Redesigning a minibinder against a CinA family protein

The surface this binder covers centres on an extended strand of the target, flanked by helices and loops that mix greasy and charged side chains. The target is a CinA family protein from Corynebacterium variabile, possibly just one domain of it.

Target sequence: VGGGAGEFGLVSRRRRELPDPVKQDLLGVAPGPVISREAVTAMVEGVCRLTGAEPAVAVSGSAGPHEQEGQPAGTVWIAVSVDHRVRSEKKHCDGEPEEVLVATEKRALEFLVEEMEREARQ

Starting binder, 66 residues: MSSYKIYIVIAFKISDNEIYLIGIRFLEDGRRIEIPAVVPRDFFKDREDARRIIIRIAKRLIEELR

Folding the sequences together gives this model.
């Protein structure tokens, strides 16, 4: 997939990027709890609505190092949208903020693959 | 001391001419990681092929995250 992709535009650093405030407003990451099923569900539904993308996965949470919103450090929510069905899960990751970010990205992609493979069997 | 917020969005759009990867990752400090993946239409025959390619891309990204 990545091999030789540069000559065919598989590398696109130049695609339009959403500004942070617009991402929050447009993707539905509202003022209020970031560590919630509702926040991450709004994010994944928002990106699908805004861009027409499917499948998608979103994460919203806190990397720590401190407790936040009554949740232990490293608490995140993950939501995937596959075939217009949204599923979500809460995850706790130990470690420094960078380790939490990596673990969370990995789990988000794993969750997405799991859901895509599950839907293919139906 | 404040905590770092995490927001991640990874999405794929299948169009007539290509598969676009839309990837936005940041900690509260504004760091962003783009995942550049545009798969030309010639690489897939139909939606099922496109889905297999997306799964392959996602699995490759997982491997890169060590």
């Amino acid at each position: 997939v990545g091999g030789g992709a540069g000559e065919f535009g598989l590398v696109s650093r130049r695609r339009r990027e959403l500004p942070d405030p617009v991402k929050q407003d447009l993707l539905g990451v509202a003022p209020g709890p970031v560590i919630s099923r509702e926040a991450v569900t709004a994010m994944v539904e928002g990106v699908c609505r805004l861009t027409g993308a499917e499948p998608a996965v979103a994460v919203s949470g806190s990397a720590g190092p401190h407790e936040q919103e009554g949740q232990p450090a490293g608490t995140v929510w993950i939501a995937v949208s596959v075939d217009h069905r949204v599923r979500s899960e809460k995850k706790h990751c130990d470690g420094e903020p960078e380790e939490v970010l990596v673990a969370t990205e990995k789990r988000a992609l794993e969750f997405l693959v799991e859901e895509m493979e599950r839907e293919a069997r139906q | 001391m404040s905590s770092y917020k995490i927001y991640i969005v990874i999405a794929f759009k299948i169009s007539d001419n290509e598969i676009y990867l839309i990837g936005i990752r940041f900690l509260e400090d504004g760091r962003r990681i783009e995942i550049p993946a545009v798969v030309p239409r010639d690489f897939f025959k139909d939606r099922e092929d496109a889905r297999r390619i997306i799964i392959r891309i996602a699995k490759r990204l997982i491997e890169e995250l060590r």

The binder starts with its first strand paired along target residues E54 to G64, its helix against the target helix spanning V102 to E117, and its third strand near target L10 to E17. All structures and outcomes here are computed, and none has been checked by experiment. Each mutant is built from, and compared with, the best design so far. Substitution positions always refer to the binder.

1. Is predicted binding increased, decreased or unchanged by L to Q at position 21, E to F at 34, P to T at 36 and I to V at 55? Essentially unchanged, so the starting design stays. Position 34 trades target R13 for R15, position 36 still only grazes the target, and the smaller valine still reaches target M116. Position 21 makes no lasting contact either way.

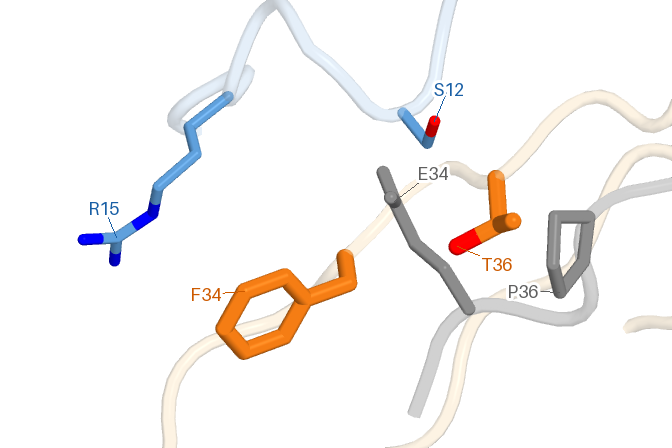
E to F at 34 and P to T at 36 near target S12 and R15, with the old binder laid onto the new pose, old side chains gray, new ones orange and target residues blue. The close-ups each come from a single predicted structure, whose polar contacts are dashed; some don't hold up in repeat predictions, and the text doesn't count them.

2. Is the target predicted to be bound less tightly after V to I at position 9, E to A at 34, F to Y at 43 and A to F at 58? Yes, less tightly. Isoleucine adds target M43, and the ring at 58 meets target L109, L112 and V113. However, position 34 loses target R13, and binder I8, I54 and L61 lose hold of target L101, P55 and L109, respectively. Added bulk may displace its neighbours, though no single substitution can be blamed.

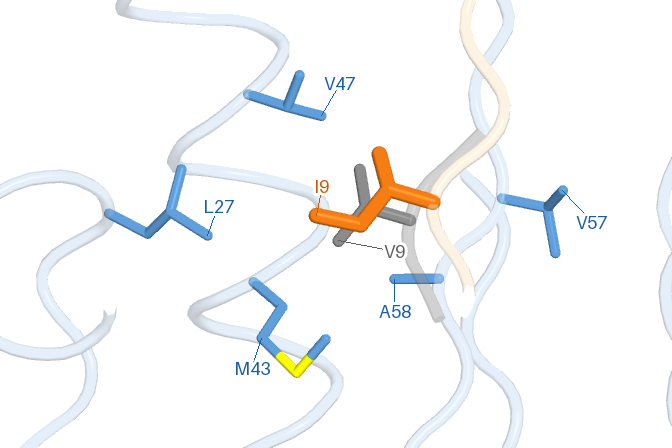
V to I at 9, with target L27, M43, V47, V57 and A58.

3. Is the mutant with P to W at position 36 and I to Y at 62 expected to bind worse? Yes, worse. Tyrosine keeps the isoleucine's contacts with target K106, L109 and E110 and adds V113, while tryptophan only brushes target S12. The contacts do not explain the decline.

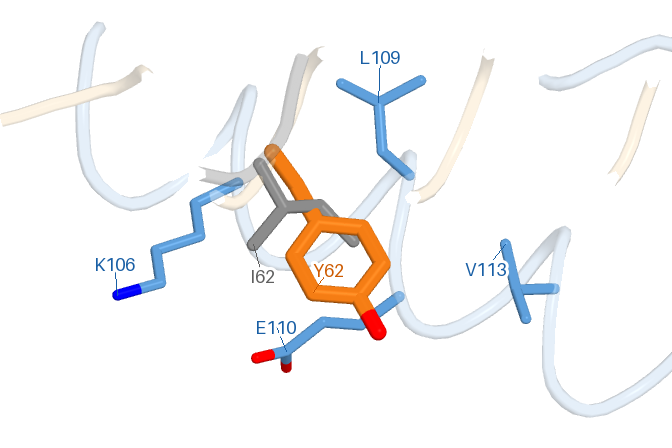
I to Y at 62, with target K106, L109, E110 and V113.

4. What is the predicted binding consequence of I to L at position 10 and K to W at 59? Decline. Leucine keeps the backbone bond to target V57 but loses target L109. Tryptophan still rests on target V113 but, being uncharged, cannot keep the salt bridge to target E117. Either loss could be responsible.

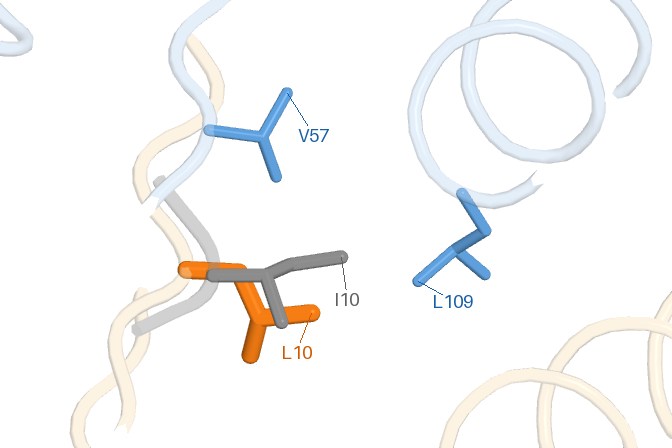
I to L at 10, with target V57 and L109.

5. What would S to G at position 3 and E to Q at 34 be expected to do to binding strength? Probably nothing. Glycine gives up the serine's contacts with target G64 and H66 but hydrogen-bonds to target Q68 through its backbone. Glutamine loses target R13, a contact that seems dispensable.

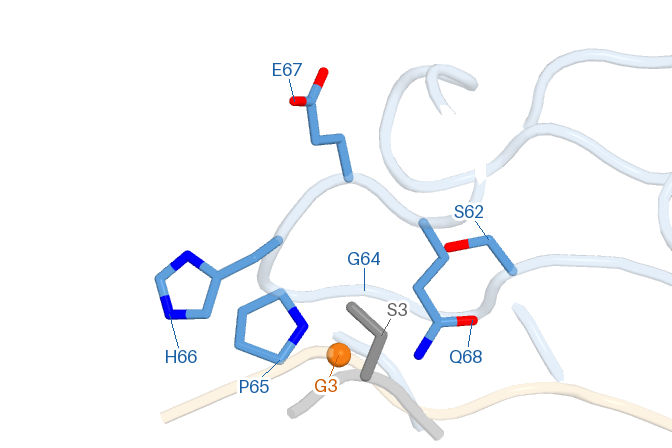
S to G at 3, with target S62 and G64 to Q68.

6. Is the mutant with I to S at position 22, V to T at 38, I to V at 53 and I to A at 62 a predicted improvement? No, roughly equal. Position 22 loses target T51, position 38 loses its backbone pairing with target L10, and position 53 stays out of contact. Alanine keeps target L109 and bonds to target K106 through its backbone, so a large side chain at 62 appears unnecessary.

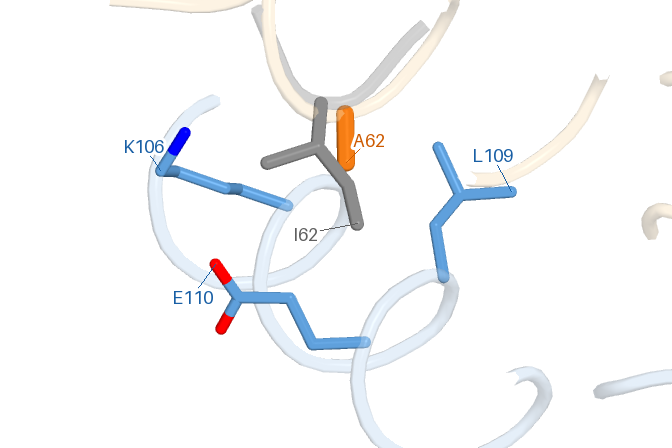
I to A at 62, with target K106, L109 and E110.

7. Do Y to E at position 4 and I to A at 33 raise predicted binding, lower it or leave it unchanged? They leave it about unchanged. The tyrosine's stacking against target P65 and P97 disappears, but the backbone bonds to target A63 and G64 remain, which may be why the loss is tolerated. Position 33 has no persistent contact before or after.

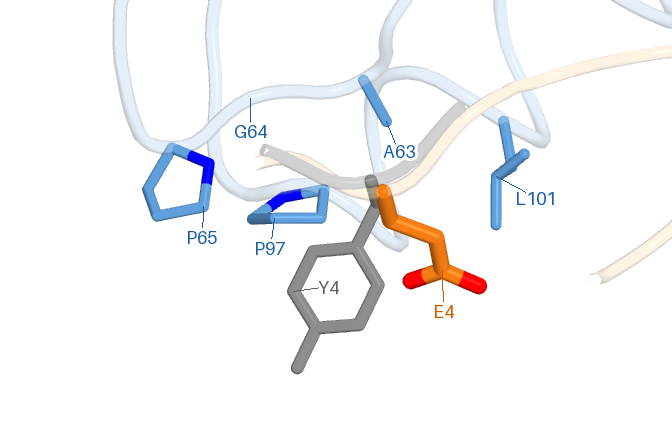
Y to E at 4, with target A63, G64, P65, P97 and L101.

8. Is modelled binding looser after M to L at position 1, S to T at 2, Y to A at 4 and I to Y at 57? No, about equally tight. Position 1 slackens its hold on target H66, position 2 remains marginal, and 57 stays clear of the target. Alanine at 4 preserves the backbone pairing, again suggesting that the tyrosine ring contributes little.

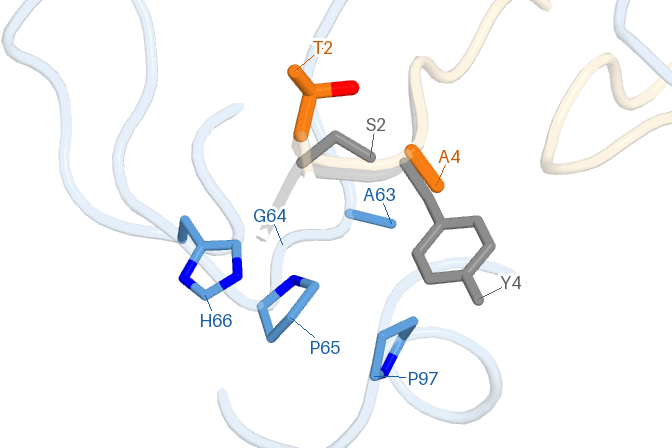
Y to A at 4 and S to T at 2, with target A63 to H66 and P97.

9. Is the mutant with Y to K at position 20, R to Y at 32, R to Q at 47 and L to T at 65 predicted to bind worse? No, about equally. Where arginine met only target E17, tyrosine also lies along target R16 and L18 and bonds to the R16 backbone. Threonine loses target E105, perhaps offsetting that gain. Positions 20 and 47 remain outside the interface, and the starting design still stands.

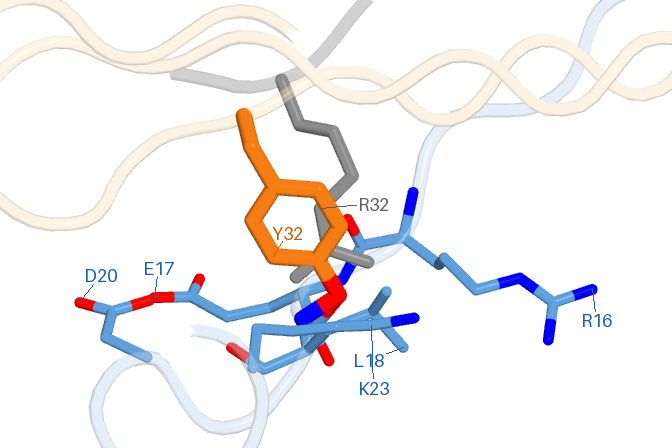
R to Y at 32, with target R16, E17, L18, D20 and K23.

10. What, in brief, do F to N at position 12 and V to N at 39 mean for predicted binding? A steep decline, with no reliable placement of the binder. Binder F12 had covered target P55 while its backbone paired with target E54 and P55, and V39 had no regular target contact. Replacing these greasy strand residues with polar asparagine could disrupt the interface, the binder's own fold, or both.

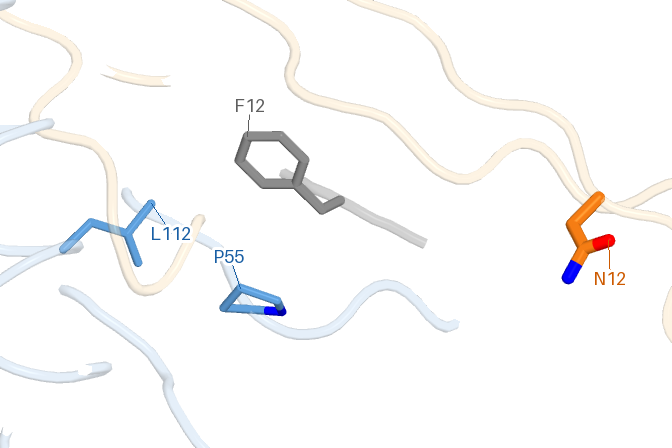
F to N at 12, laid onto the earlier design's pose, with target P55 and L112.

11. How are K to E at position 13 and P to R at 40 expected to affect binding strength, if at all? Probably not at all. Glutamate stays against target A53 but loses the lysine's hydrogen bond to the target T51 backbone, and position 40 remains unengaged. A positive charge at 13 does not look essential.

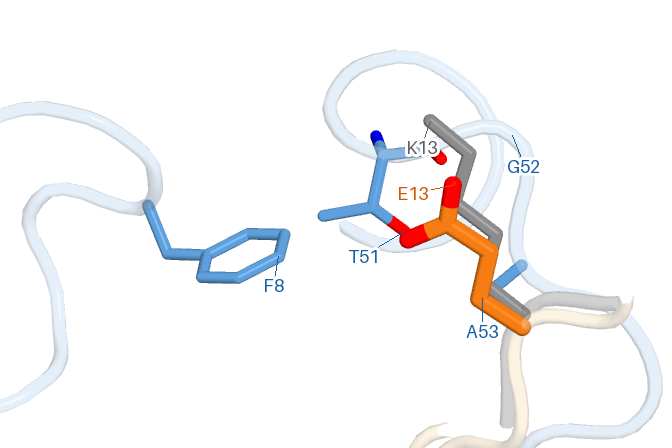
K to E at 13, with target F8, T51, G52 and A53.

12. Are K to R at position 13 and E to I at 34 predicted to improve on the best design so far? Yes, an improvement, and both are carried forward. Arginine keeps the bond to the target T51 backbone and shifts from target A53 to G52, while position 34 loses target R13. These contacts hardly explain the gain. Isoleucine favors strand structure and might steady the binder's third strand.

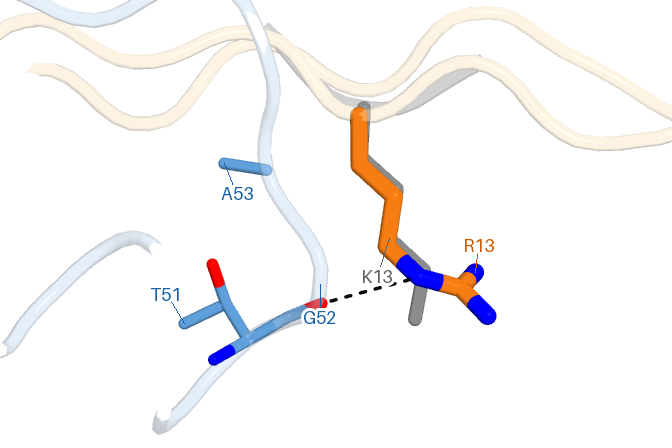
K to R at 13, with target T51, G52 and A53.

13. Is predicted binding increased, decreased or unchanged by Y to W at position 4 and R to L at 51? Increased, and both are kept. Tryptophan retains the backbone pairing and target P97, extends to target E98 and L101, and gains a backbone bond to target S62. Its larger ring may fill space that tyrosine, glutamate and alanine all leave open. Leucine gives up a salt bridge to target D83 and a hydrogen bond to the target M116 backbone, but still nestles against that methionine. Either substitution could carry the gain.

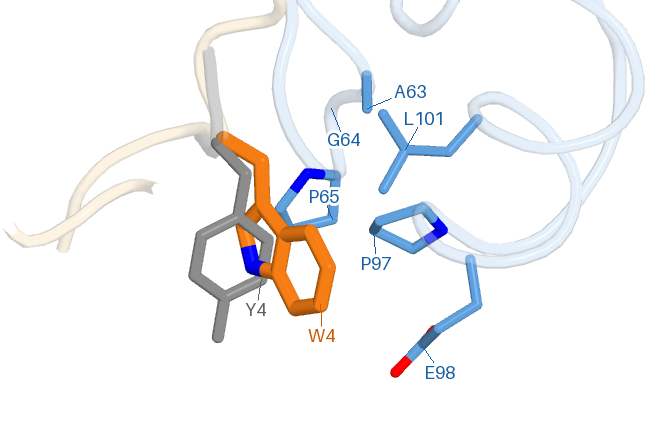
Y to W at 4, with target A63, G64, P65, P97, E98 and L101.

14. Is the target expected to be held less tightly after A to D at position 58 and L to R at 65? Yes, far less tightly, and no dependable bound structure emerges. Binder A58 had sat just off target L109 and V113, an unfavorable setting for a charge. Binder L65 had leaned on target E105 and K106. Since threonine was tolerated at 65, the aspartate is a plausible culprit, but arginine is not cleared.

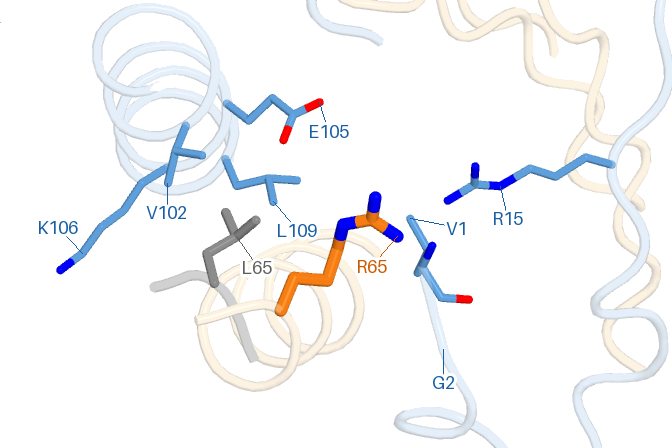
L to R at 65, laid onto the earlier design's pose, with target R15, V102, E105, K106 and L109.

15. Is the mutant with R to I at position 32, I to E at 35, P to E at 36 and K to R at 59 predicted to bind worse? No, better, and all of them are adopted. Position 32 leaves target D20 and K23 to pair with the target L18 backbone and press against L18 and V22. The glutamates at 35 and 36 form salt bridges to target R15 and R14, respectively. Position 36, formerly marginal, also pairs with the backbone of target R13 and R14. Removing proline frees a backbone NH, but threonine and tryptophan made no such pairing, so charge or the accompanying substitutions probably matter too. Arginine at 59 loses target V113 but keeps the bridge to target E117.

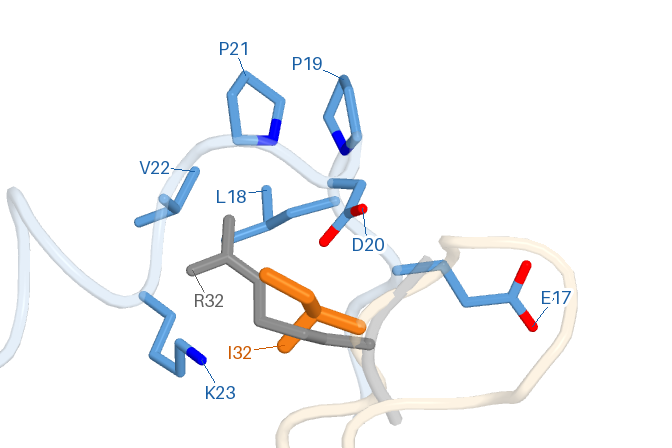
R to I at 32, with target E17 to K23.

16. What is the predicted effect on binding of F to L at position 12 and R to K at 31? Decline. Leucine keeps the backbone pairing and target P55, and lysine keeps the salt bridge to target E17. Elsewhere, binder I10 swaps target E105 for V57, W4 loses target L101, and I54 loses target P55. The smaller residue at 12 may let the interface shift, though its effect is not isolated.

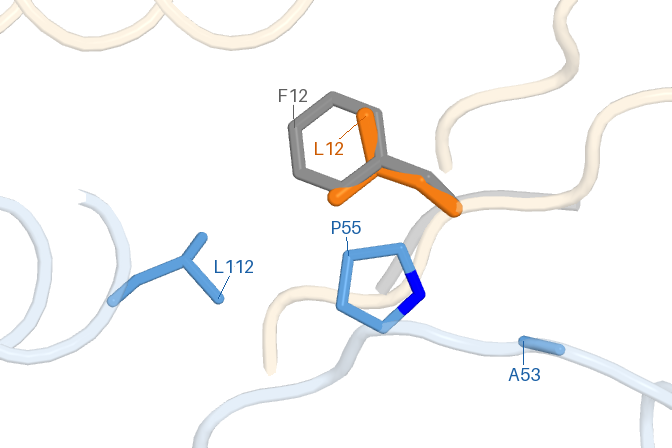
F to L at 12, with target A53, P55 and L112.

The best design overall is mutant 15, which includes the substitutions of mutants 12 and 13. It is predicted to bind far better than the starting design, with a confidently modelled interface.

Final binder: MSSWKIYIVIAFRISDNEIYLIGIRFLEDGRIIIEEAVVPRDFFKDREDALRIIIRIARRLIEELR

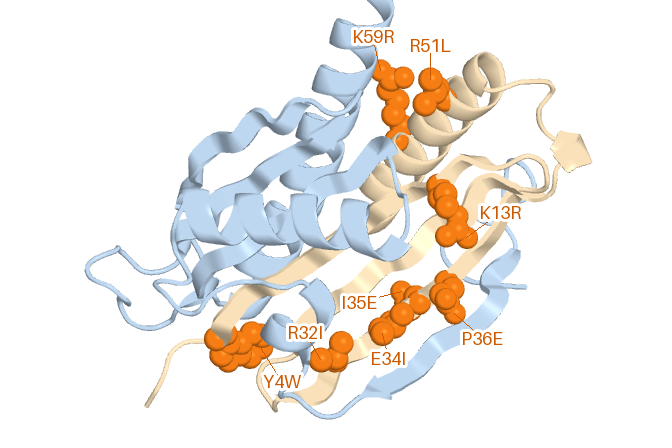
The whole final complex, with the target pale blue, the binder pale orange and side chains that differ from the start as orange spheres.

What does this target want from a binder? The predictions favor backbone pairing on two fronts: binder positions 4 to 12 along target E54 to G64, and positions 32 to 38 along target V11 to L18. On the first, they favor tryptophan at 4, branched greasy residues at 6, 8 and 10, phenylalanine at 12, and arginine at 13. On the second, they favor isoleucine at 32 and 34, with glutamates at 35 and 36 facing the target's arginines. The binder's helix does best with leucine at 51, a small nonpolar residue at 58 and a positive charge at 59 opposite target E117.

The predictions disfavor mutants with asparagine at 12 and 39, charges at 58 and 65, or bulky rings at 36, 58, 59 or 62. Since substitutions always came in groups, these preferences are inferences from combinations.